Scientist: The target is a bacterial protein containing a polymerase beta nucleotidyltransferase domain. Its sequence is: MPARLNSLICRLAELPYVDKIILFGSRARGDAQPRSDIDLAVFAPGATSQQWVQLVDLVQEAPTLLAIDLIWYEEAGEELKTKIRQEGKVLYDRSESGAESRKS
The starting design, a 90-residue minibinder, is: SSRVRELLRILGEDFRELYGPERGYLFYLVLRDVFRREFPGVMSDEEIKSILRSAGLNVDRVPPPDMGLSEEEYEKIYRIVKRLLRRALQ

The predicted pose of the binder on its target:
Amino acid sequence: MPARLNSLICRLAELPYVDKIILFGSRARGDAQPRSDIDLAVFAPGATSQQWVQLVDLVQEAPTLLAIDLIWYEEAGEELKTKIRQEGKVLYDRSESGAESRKS
Amino acid sequence: SSRVRELLRILGEDFRELYGPERGYLFYLVLRDVFRREFPGVMSDEEIKSILRSAGLNVDRVPPPDMGLSEEEYEKIYRIVKRLLRRALQ
């Protein structure tokens, strides 16, 4: 996973309305090429439209030549939601951030 | 501006990782086209080359034809760069 993606994920995770960030598509399945698009789904059920625009702006400012396909999970169609649930890899989960610190 | 130079340095490093240093001249050509067409007067050709060189790209040798960018790759990179530069210049 590109190092610059980690920086973006950290910034998105700082947004209090972001509950979870999921990588899906070819990079989650493990069959991506180095130049494959990055498919991100963001779980933000409590976000306002204005907050979502804020998130979109952060993603669009990421200094990378890789295309990032961004999905607001709660607004996606059911077929896409099913795909995300089946093949997605969790990059960030707010409910788990406190529990992670106790294992080290 | 310093914002534009920093952006180009980061994108140059990104291109090196994704396409390799020997294709650097191709990225220079994309940047040159973007500046000439969209942001005239902002960056000279030599400034672009200098920044990409410092990011570890070979911008002084045209790679063999089989290492070229497809039209789809060119347009994708052009579009992303134009968007990022527009934001950096605001």
What is the site like?

Colleague: A largely hydrophobic target loop, Pro63 to Leu66, is flanked by Arg4, Arg35 and the acidic Asp37, Asp57 and Glu61. All structures and outcomes here are computed predictions, not measurements.

Scientist: Each step modifies the baseline, the best binder so far. Take aspartate 14 to valine, arginine 23 to threonine and lysine 76 to valine. Does the variant hold on as well?

Colleague: Asp14 bonds to target Arg4, Thr64 and the Leu65 backbone, Arg23 sits near target Arg35, and Lys76 pairs with target Asp37. Predicted binding is far weaker, with no reliable pose. Valine side chains form neither salt bridges nor hydrogen bonds, a likely cause.

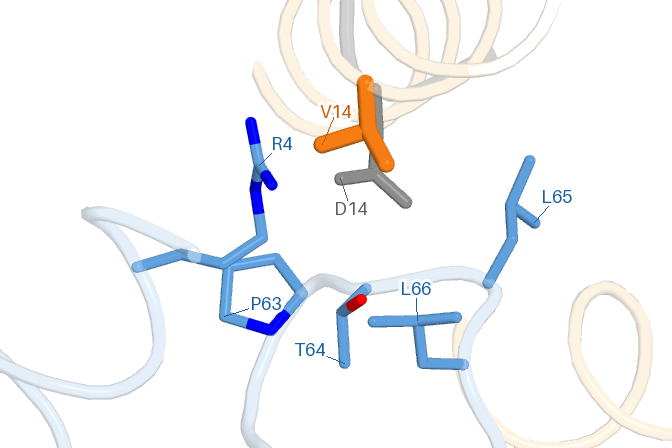
Aspartate 14 to valine, overlaid on the earlier pose near Arg4, Thr64 and Leu65, with the old side chain gray, the new orange and the target blue. These views use one predicted model apiece and draw its polar contacts as dashes; the text follows the consensus of the predictions, so the two can differ.

Scientist: Is binding worse or better with leucine 7 to glutamate, arginine 83 to tyrosine, leucine 84 to alanine and arginine 87 to glycine?

Colleague: Leu7 grazes target Pro63, while the others share contacts with target Asp57, Gln60 and Glu61. Much worse, the predictions say, and no placement is convincing. Losing Arg87's salt bridges probably contributes.

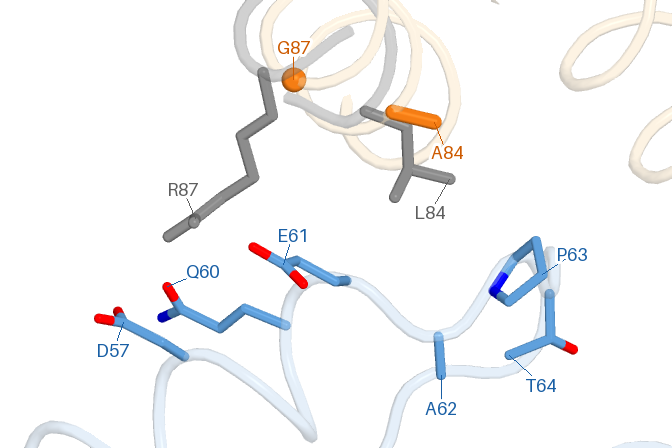
Leucine 84 to alanine and arginine 87 to glycine, overlaid on the earlier pose near target Asp57, Gln60 and Glu61.

Scientist: Would aspartate 14 to asparagine, glutamate 17 to isoleucine and leucine 18 to aspartate mature affinity?

Colleague: Both original acids pair with target Arg4, and Leu18 rests against target Leu66. Predicted affinity erodes. Asp18 picks up an Arg4 salt bridge, apparently too little to replace the original two, the Leu66 packing and position 14's hydrogen bonds to the loop.

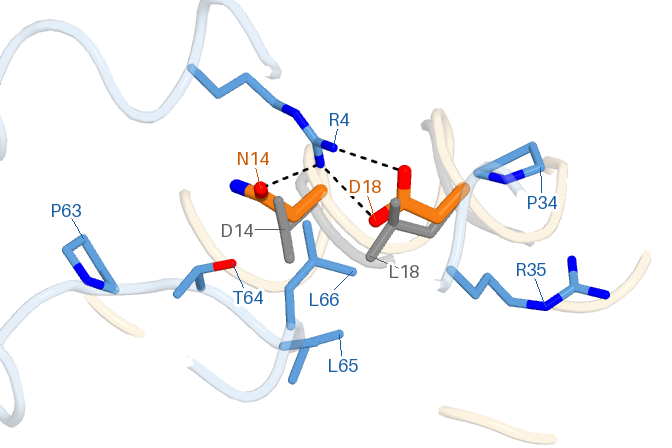
Aspartate 14 to asparagine and leucine 18 to aspartate, near target Arg4, Arg35 and Leu66.

Scientist: What's the verdict on aspartate 14 to glutamate, arginine 61 to glutamate and glycine 68 to arginine?

Colleague: Only Asp14 has steady contacts, with target Arg4, Thr64 and Leu65. Favourable: predicted binding improves, making this the baseline. Glu14 keeps those contacts, while binder Leu18 and Arg87 gain packing against target Pro34 and Glu61 respectively. The longer acid may seat the helix better, but no substitution is isolated.

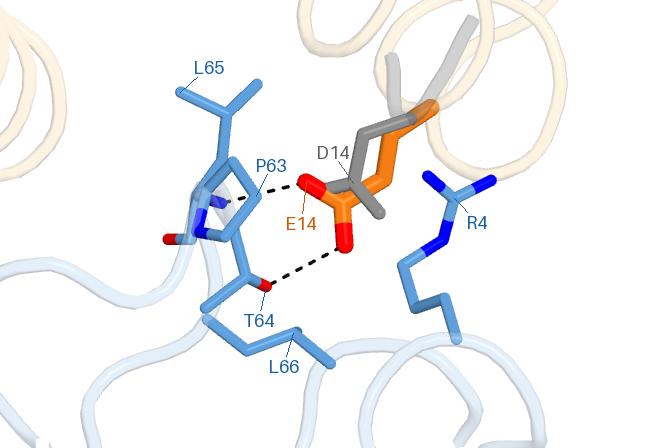
Aspartate 14 to glutamate, beside target Arg4, Thr64 and Leu65.

Scientist: Do isoleucine 10 to valine, glutamate 14 to lysine, glutamate 17 to aspartate and arginine 23 to glutamate improve on that?

Colleague: Ile10 covers target Pro63, both glutamates pair with target Arg4, and Arg23 neighbours target Arg35. No, predicted binding falls sharply. Val10 only brushes Pro63, Asp17 and Glu23 make no lasting contact, and Lys14 probably repels Arg4.

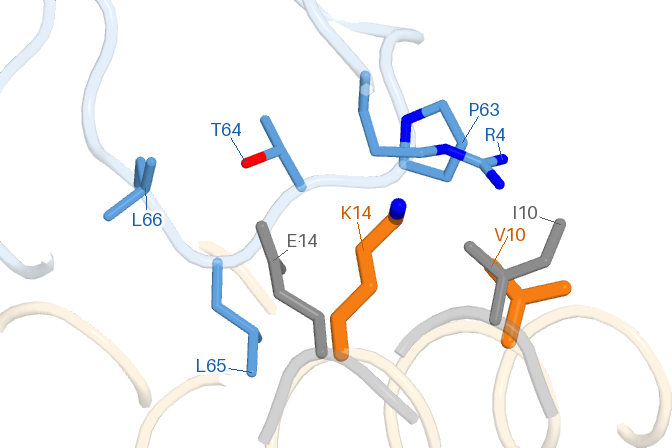
Glutamate 14 to lysine and isoleucine 10 to valine, near target Arg4 and Pro63.

Scientist: Does the binder hold on as well with glutamate 14 to aspartate, phenylalanine 15 to tryptophan, arginine 83 to asparagine and arginine 87 to histidine?

Colleague: Glu14 pairs with target Arg4, Phe15 meets target Leu65, and the arginines bond around target Gln60. It is predicted to hold less well. Trp15 still meets Leu65, but Asn83 loses contact and His87 merely touches target Glu61. The salt bridges from 14, 17 and 87 vanish, plausibly explaining the drop.

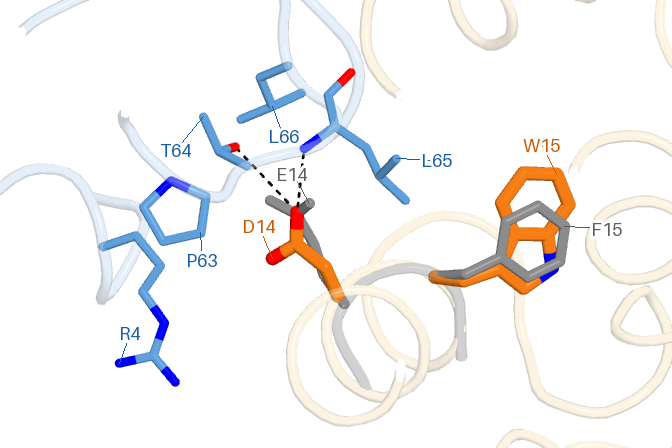
Glutamate 14 to aspartate and phenylalanine 15 to tryptophan, near target Arg4, Thr64 and Leu65.

Scientist: Worse or better with leucine 7 to phenylalanine, glutamate 14 to aspartate, phenylalanine 27 to histidine and arginine 83 to leucine?

Colleague: These touch target Pro63, Arg4, Leu65 and Gln60, respectively. Far worse in the predictions, without a dependable pose. The starting design accommodates Asp14, so the others probably contribute, perhaps through polar histidine beside Leu65.

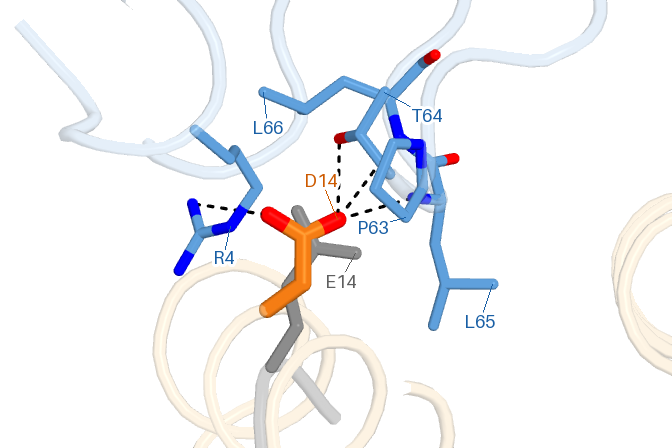
Glutamate 14 to aspartate, near target Arg4 and Thr64.

Scientist: Would tyrosine 28 to phenylalanine, serine 50 to glutamate and lysine 82 to arginine mature affinity?

Colleague: None of those residues steadily touches the target. Predicted affinity stays about flat, and the baseline stands. The replacements also stay off the interface, which likely explains it.

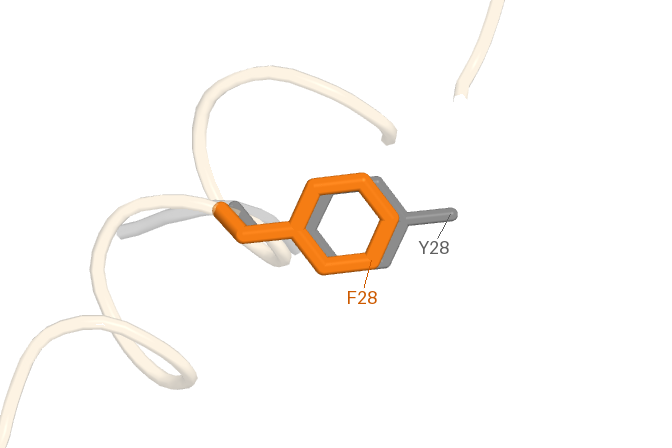
Tyrosine 28 to phenylalanine, with no target residue close enough to show.

Scientist: Your verdict on leucine 7 to alanine, isoleucine 10 to leucine, arginine 16 to lysine and leucine 84 to isoleucine?

Colleague: Leu7 and Ile10 cover target Pro63, Arg16 has no regular partner, and Leu84 lies against target Glu61. Very unfavourable for predicted binding. Ala7 loses Pro63, Leu10 keeps it, and Ile84 shifts onto it from Glu61. Shape seems to matter as well as hydrophobicity.

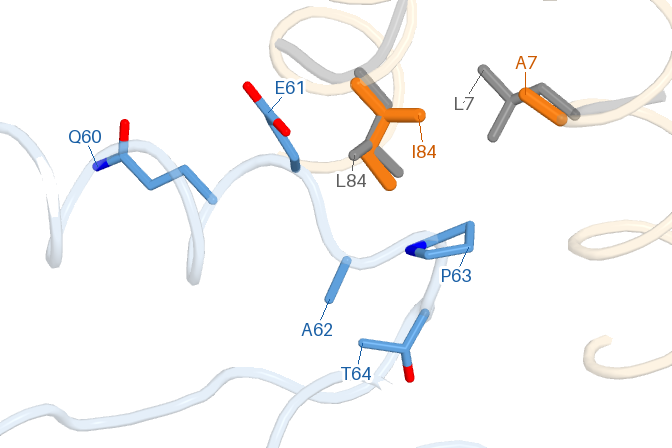
Leucine 84 to isoleucine and leucine 7 to alanine, near target Glu61 and Pro63.

Scientist: Are glutamate 14 to glutamine, phenylalanine 27 to leucine, valine 81 to isoleucine and arginine 83 to leucine an improvement?

Colleague: Glu14 pairs with target Arg4, Phe27 and marginally Val81 meet target Leu65, and Arg83 bonds to target Gln60's backbone. No, a large predicted setback. Gln14 keeps its loop hydrogen bonds but loses Arg4, suggesting that charge matters. Ile81 gains Leu65, but Leu27 loses it, and Leu83 cannot supply the hydrogen bond.

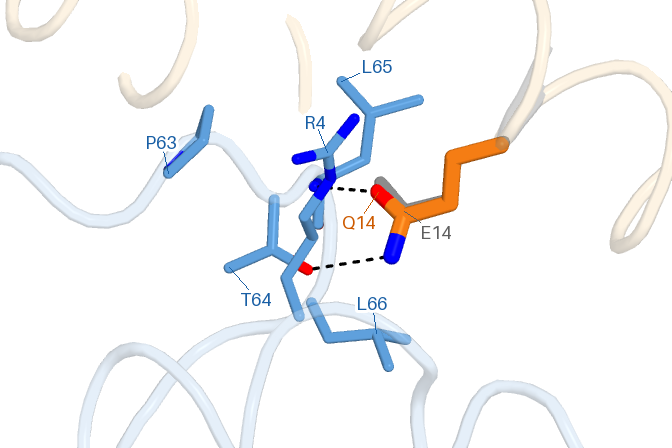
Glutamate 14 to glutamine, near target Arg4, Thr64 and Leu65.

Scientist: Does it hold on as well with glycine 12 to alanine, leucine 57 to asparagine, proline 65 to glutamate and lysine 82 to arginine?

Colleague: None has a steady target partner. Yes, even better by prediction, so this becomes the baseline. The new residues have no partners either, leaving the gain unexplained by contacts. Alanine might stabilise the first helix.

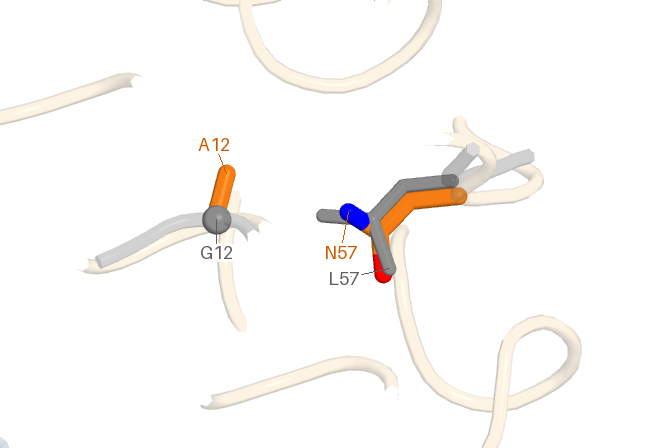
Glycine 12 to alanine and leucine 57 to asparagine, with no target residue close enough to show.

Scientist: Worse or better with isoleucine 10 to alanine, arginine 23 to methionine and isoleucine 77 to glutamate?

Colleague: Ile10 covers target Pro63, Arg23 is near target Arg35, and Ile77 skims target Leu65. Much worse, as modelled. Ala10 keeps a backbone bond to target Arg4 but loses Pro63, and Glu77 puts charge beside Leu65. Those costs probably outweigh any repulsion that Met23 relieves.

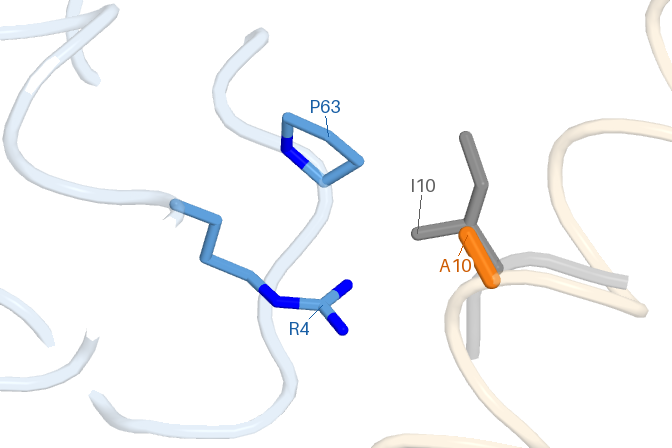
Isoleucine 10 to alanine, near target Arg4 and Pro63.

Scientist: Would leucine 11 to isoleucine, glutamate 17 to lysine and leucine 18 to arginine mature affinity?

Colleague: Leu11 spans target Pro63 to Leu65, Glu17 pairs with target Arg4, and Leu18 contacts target Pro34, Arg35 and Leu66. Predicted affinity erodes severely, and no trustworthy pose emerges. Two added positive charges near the target's arginines are likely culprits.

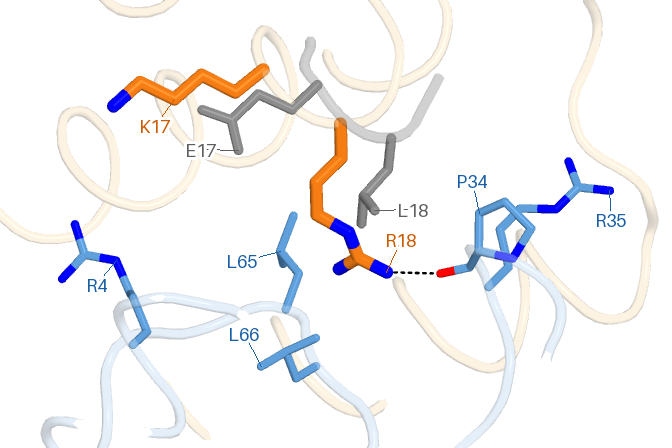
Leucine 18 to arginine and glutamate 17 to lysine, near target Arg4, Arg35 and Leu66.

Scientist: And the verdict on glutamate 17 to aspartate, arginine 23 to lysine and lysine 76 to arginine?

Colleague: Glu17 and Lys76 pair with target Arg4 and Asp37, while Arg23 neighbours target Arg35. Unfavourable, with weaker predicted binding. Lys23 remains near Arg35, Asp17 again loses contact, and Arg76 trades Asp37 for target Leu65's backbone. Preserving charge apparently isn't enough without the right geometry.

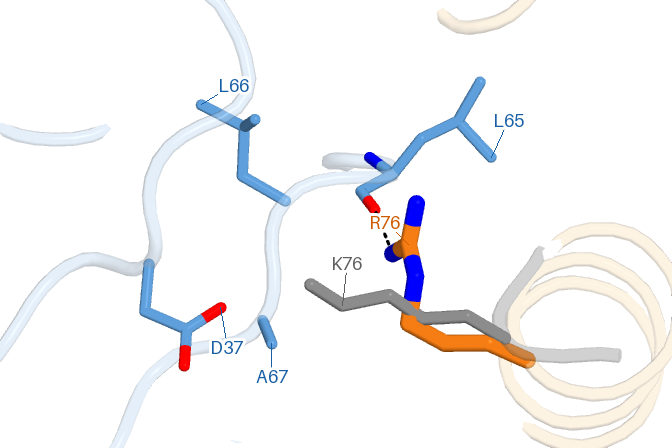
Lysine 76 to arginine, near target Asp37 and Leu65.

Scientist: Do glutamate 14 to aspartate, tyrosine 19 to arginine, lysine 76 to tyrosine and leucine 84 to methionine improve on the baseline?

Colleague: They contact target Arg4, Arg35, Asp37 and Glu61, respectively. No, predicted binding is far poorer and the pose uncertain. Arg19 may repel Arg35, and Tyr76 cannot form a salt bridge.

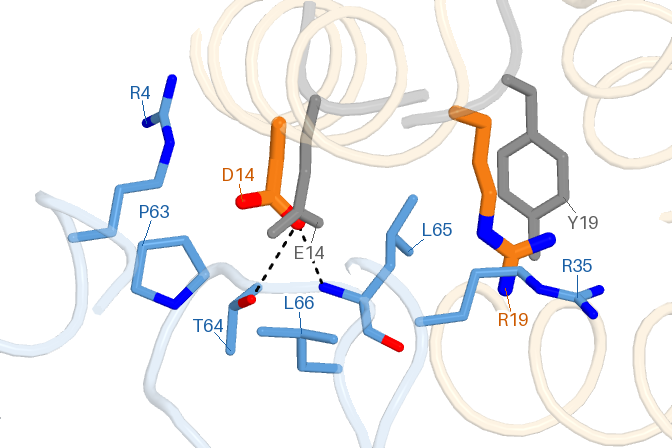
Glutamate 14 to aspartate and tyrosine 19 to arginine, near target Arg4 and Arg35.

Scientist: Does it hold on as well with tyrosine 28 to phenylalanine, leucine 29 to glutamate and aspartate 66 to serine?

Colleague: All three lack steady target contacts. It is predicted to hold better, so they carry forward. Their replacements lack contacts too, so any effect is presumably indirect. Phe28 also appears in the neutral set, which hints at the other two without proving it.

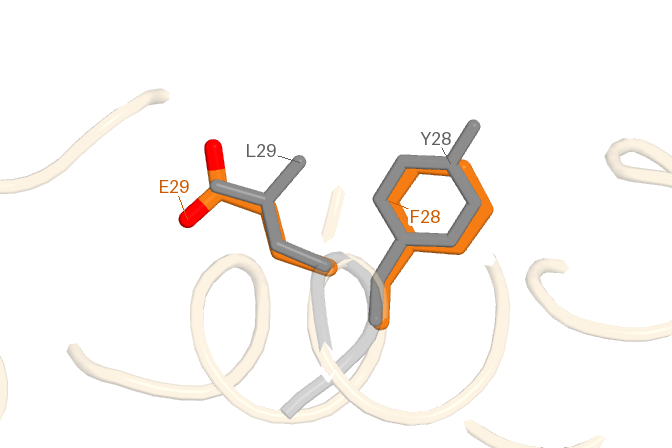
Tyrosine 28 to phenylalanine and leucine 29 to glutamate, with no target residue close enough to show.

Scientist: Which design is best overall?

Colleague: That one, with a confidently modelled interface and far better predicted binding than the start: SSRVRELLRILAEEFRELYGPERGYLFFEVLRDVFRREFPGVMSDEEIKSILRSAGNNVDEVPPESMRLSEEEYEKIYRIVRRLLRRALQ

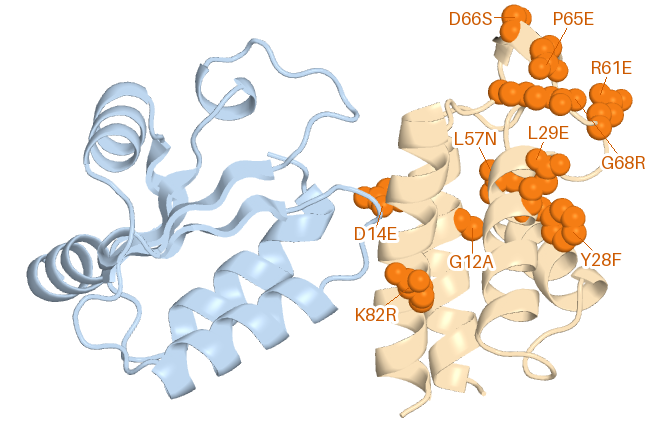
The final complex, with the target pale blue, the binder pale orange and side chains differing from the start as orange spheres.

Scientist: So what does this target want?

Colleague: The predictions favour hydrophobic cover for its loop: binder Leu7, Ile10 and Leu11 on Pro63, Leu11, Phe15, Phe27 and Ile80 on Leu65, and Leu18 on Leu66. Around that, they favour binder glutamates at 14 and 17 facing Arg4, with Glu14 also hydrogen-bonding to the loop. Binder Tyr19 and Glu73 meet Arg35, Lys76 pairs with Asp37, and Arg83, Leu84 and Arg87 engage Asp57, Gln60 and Glu61.

Since substitutions come in groups, individual effects remain inferences. Still, the predictions argue against shrinking the hydrophobic contacts, adding positive charge near the target's arginines, or assuming that a similar side chain will preserve a salt bridge.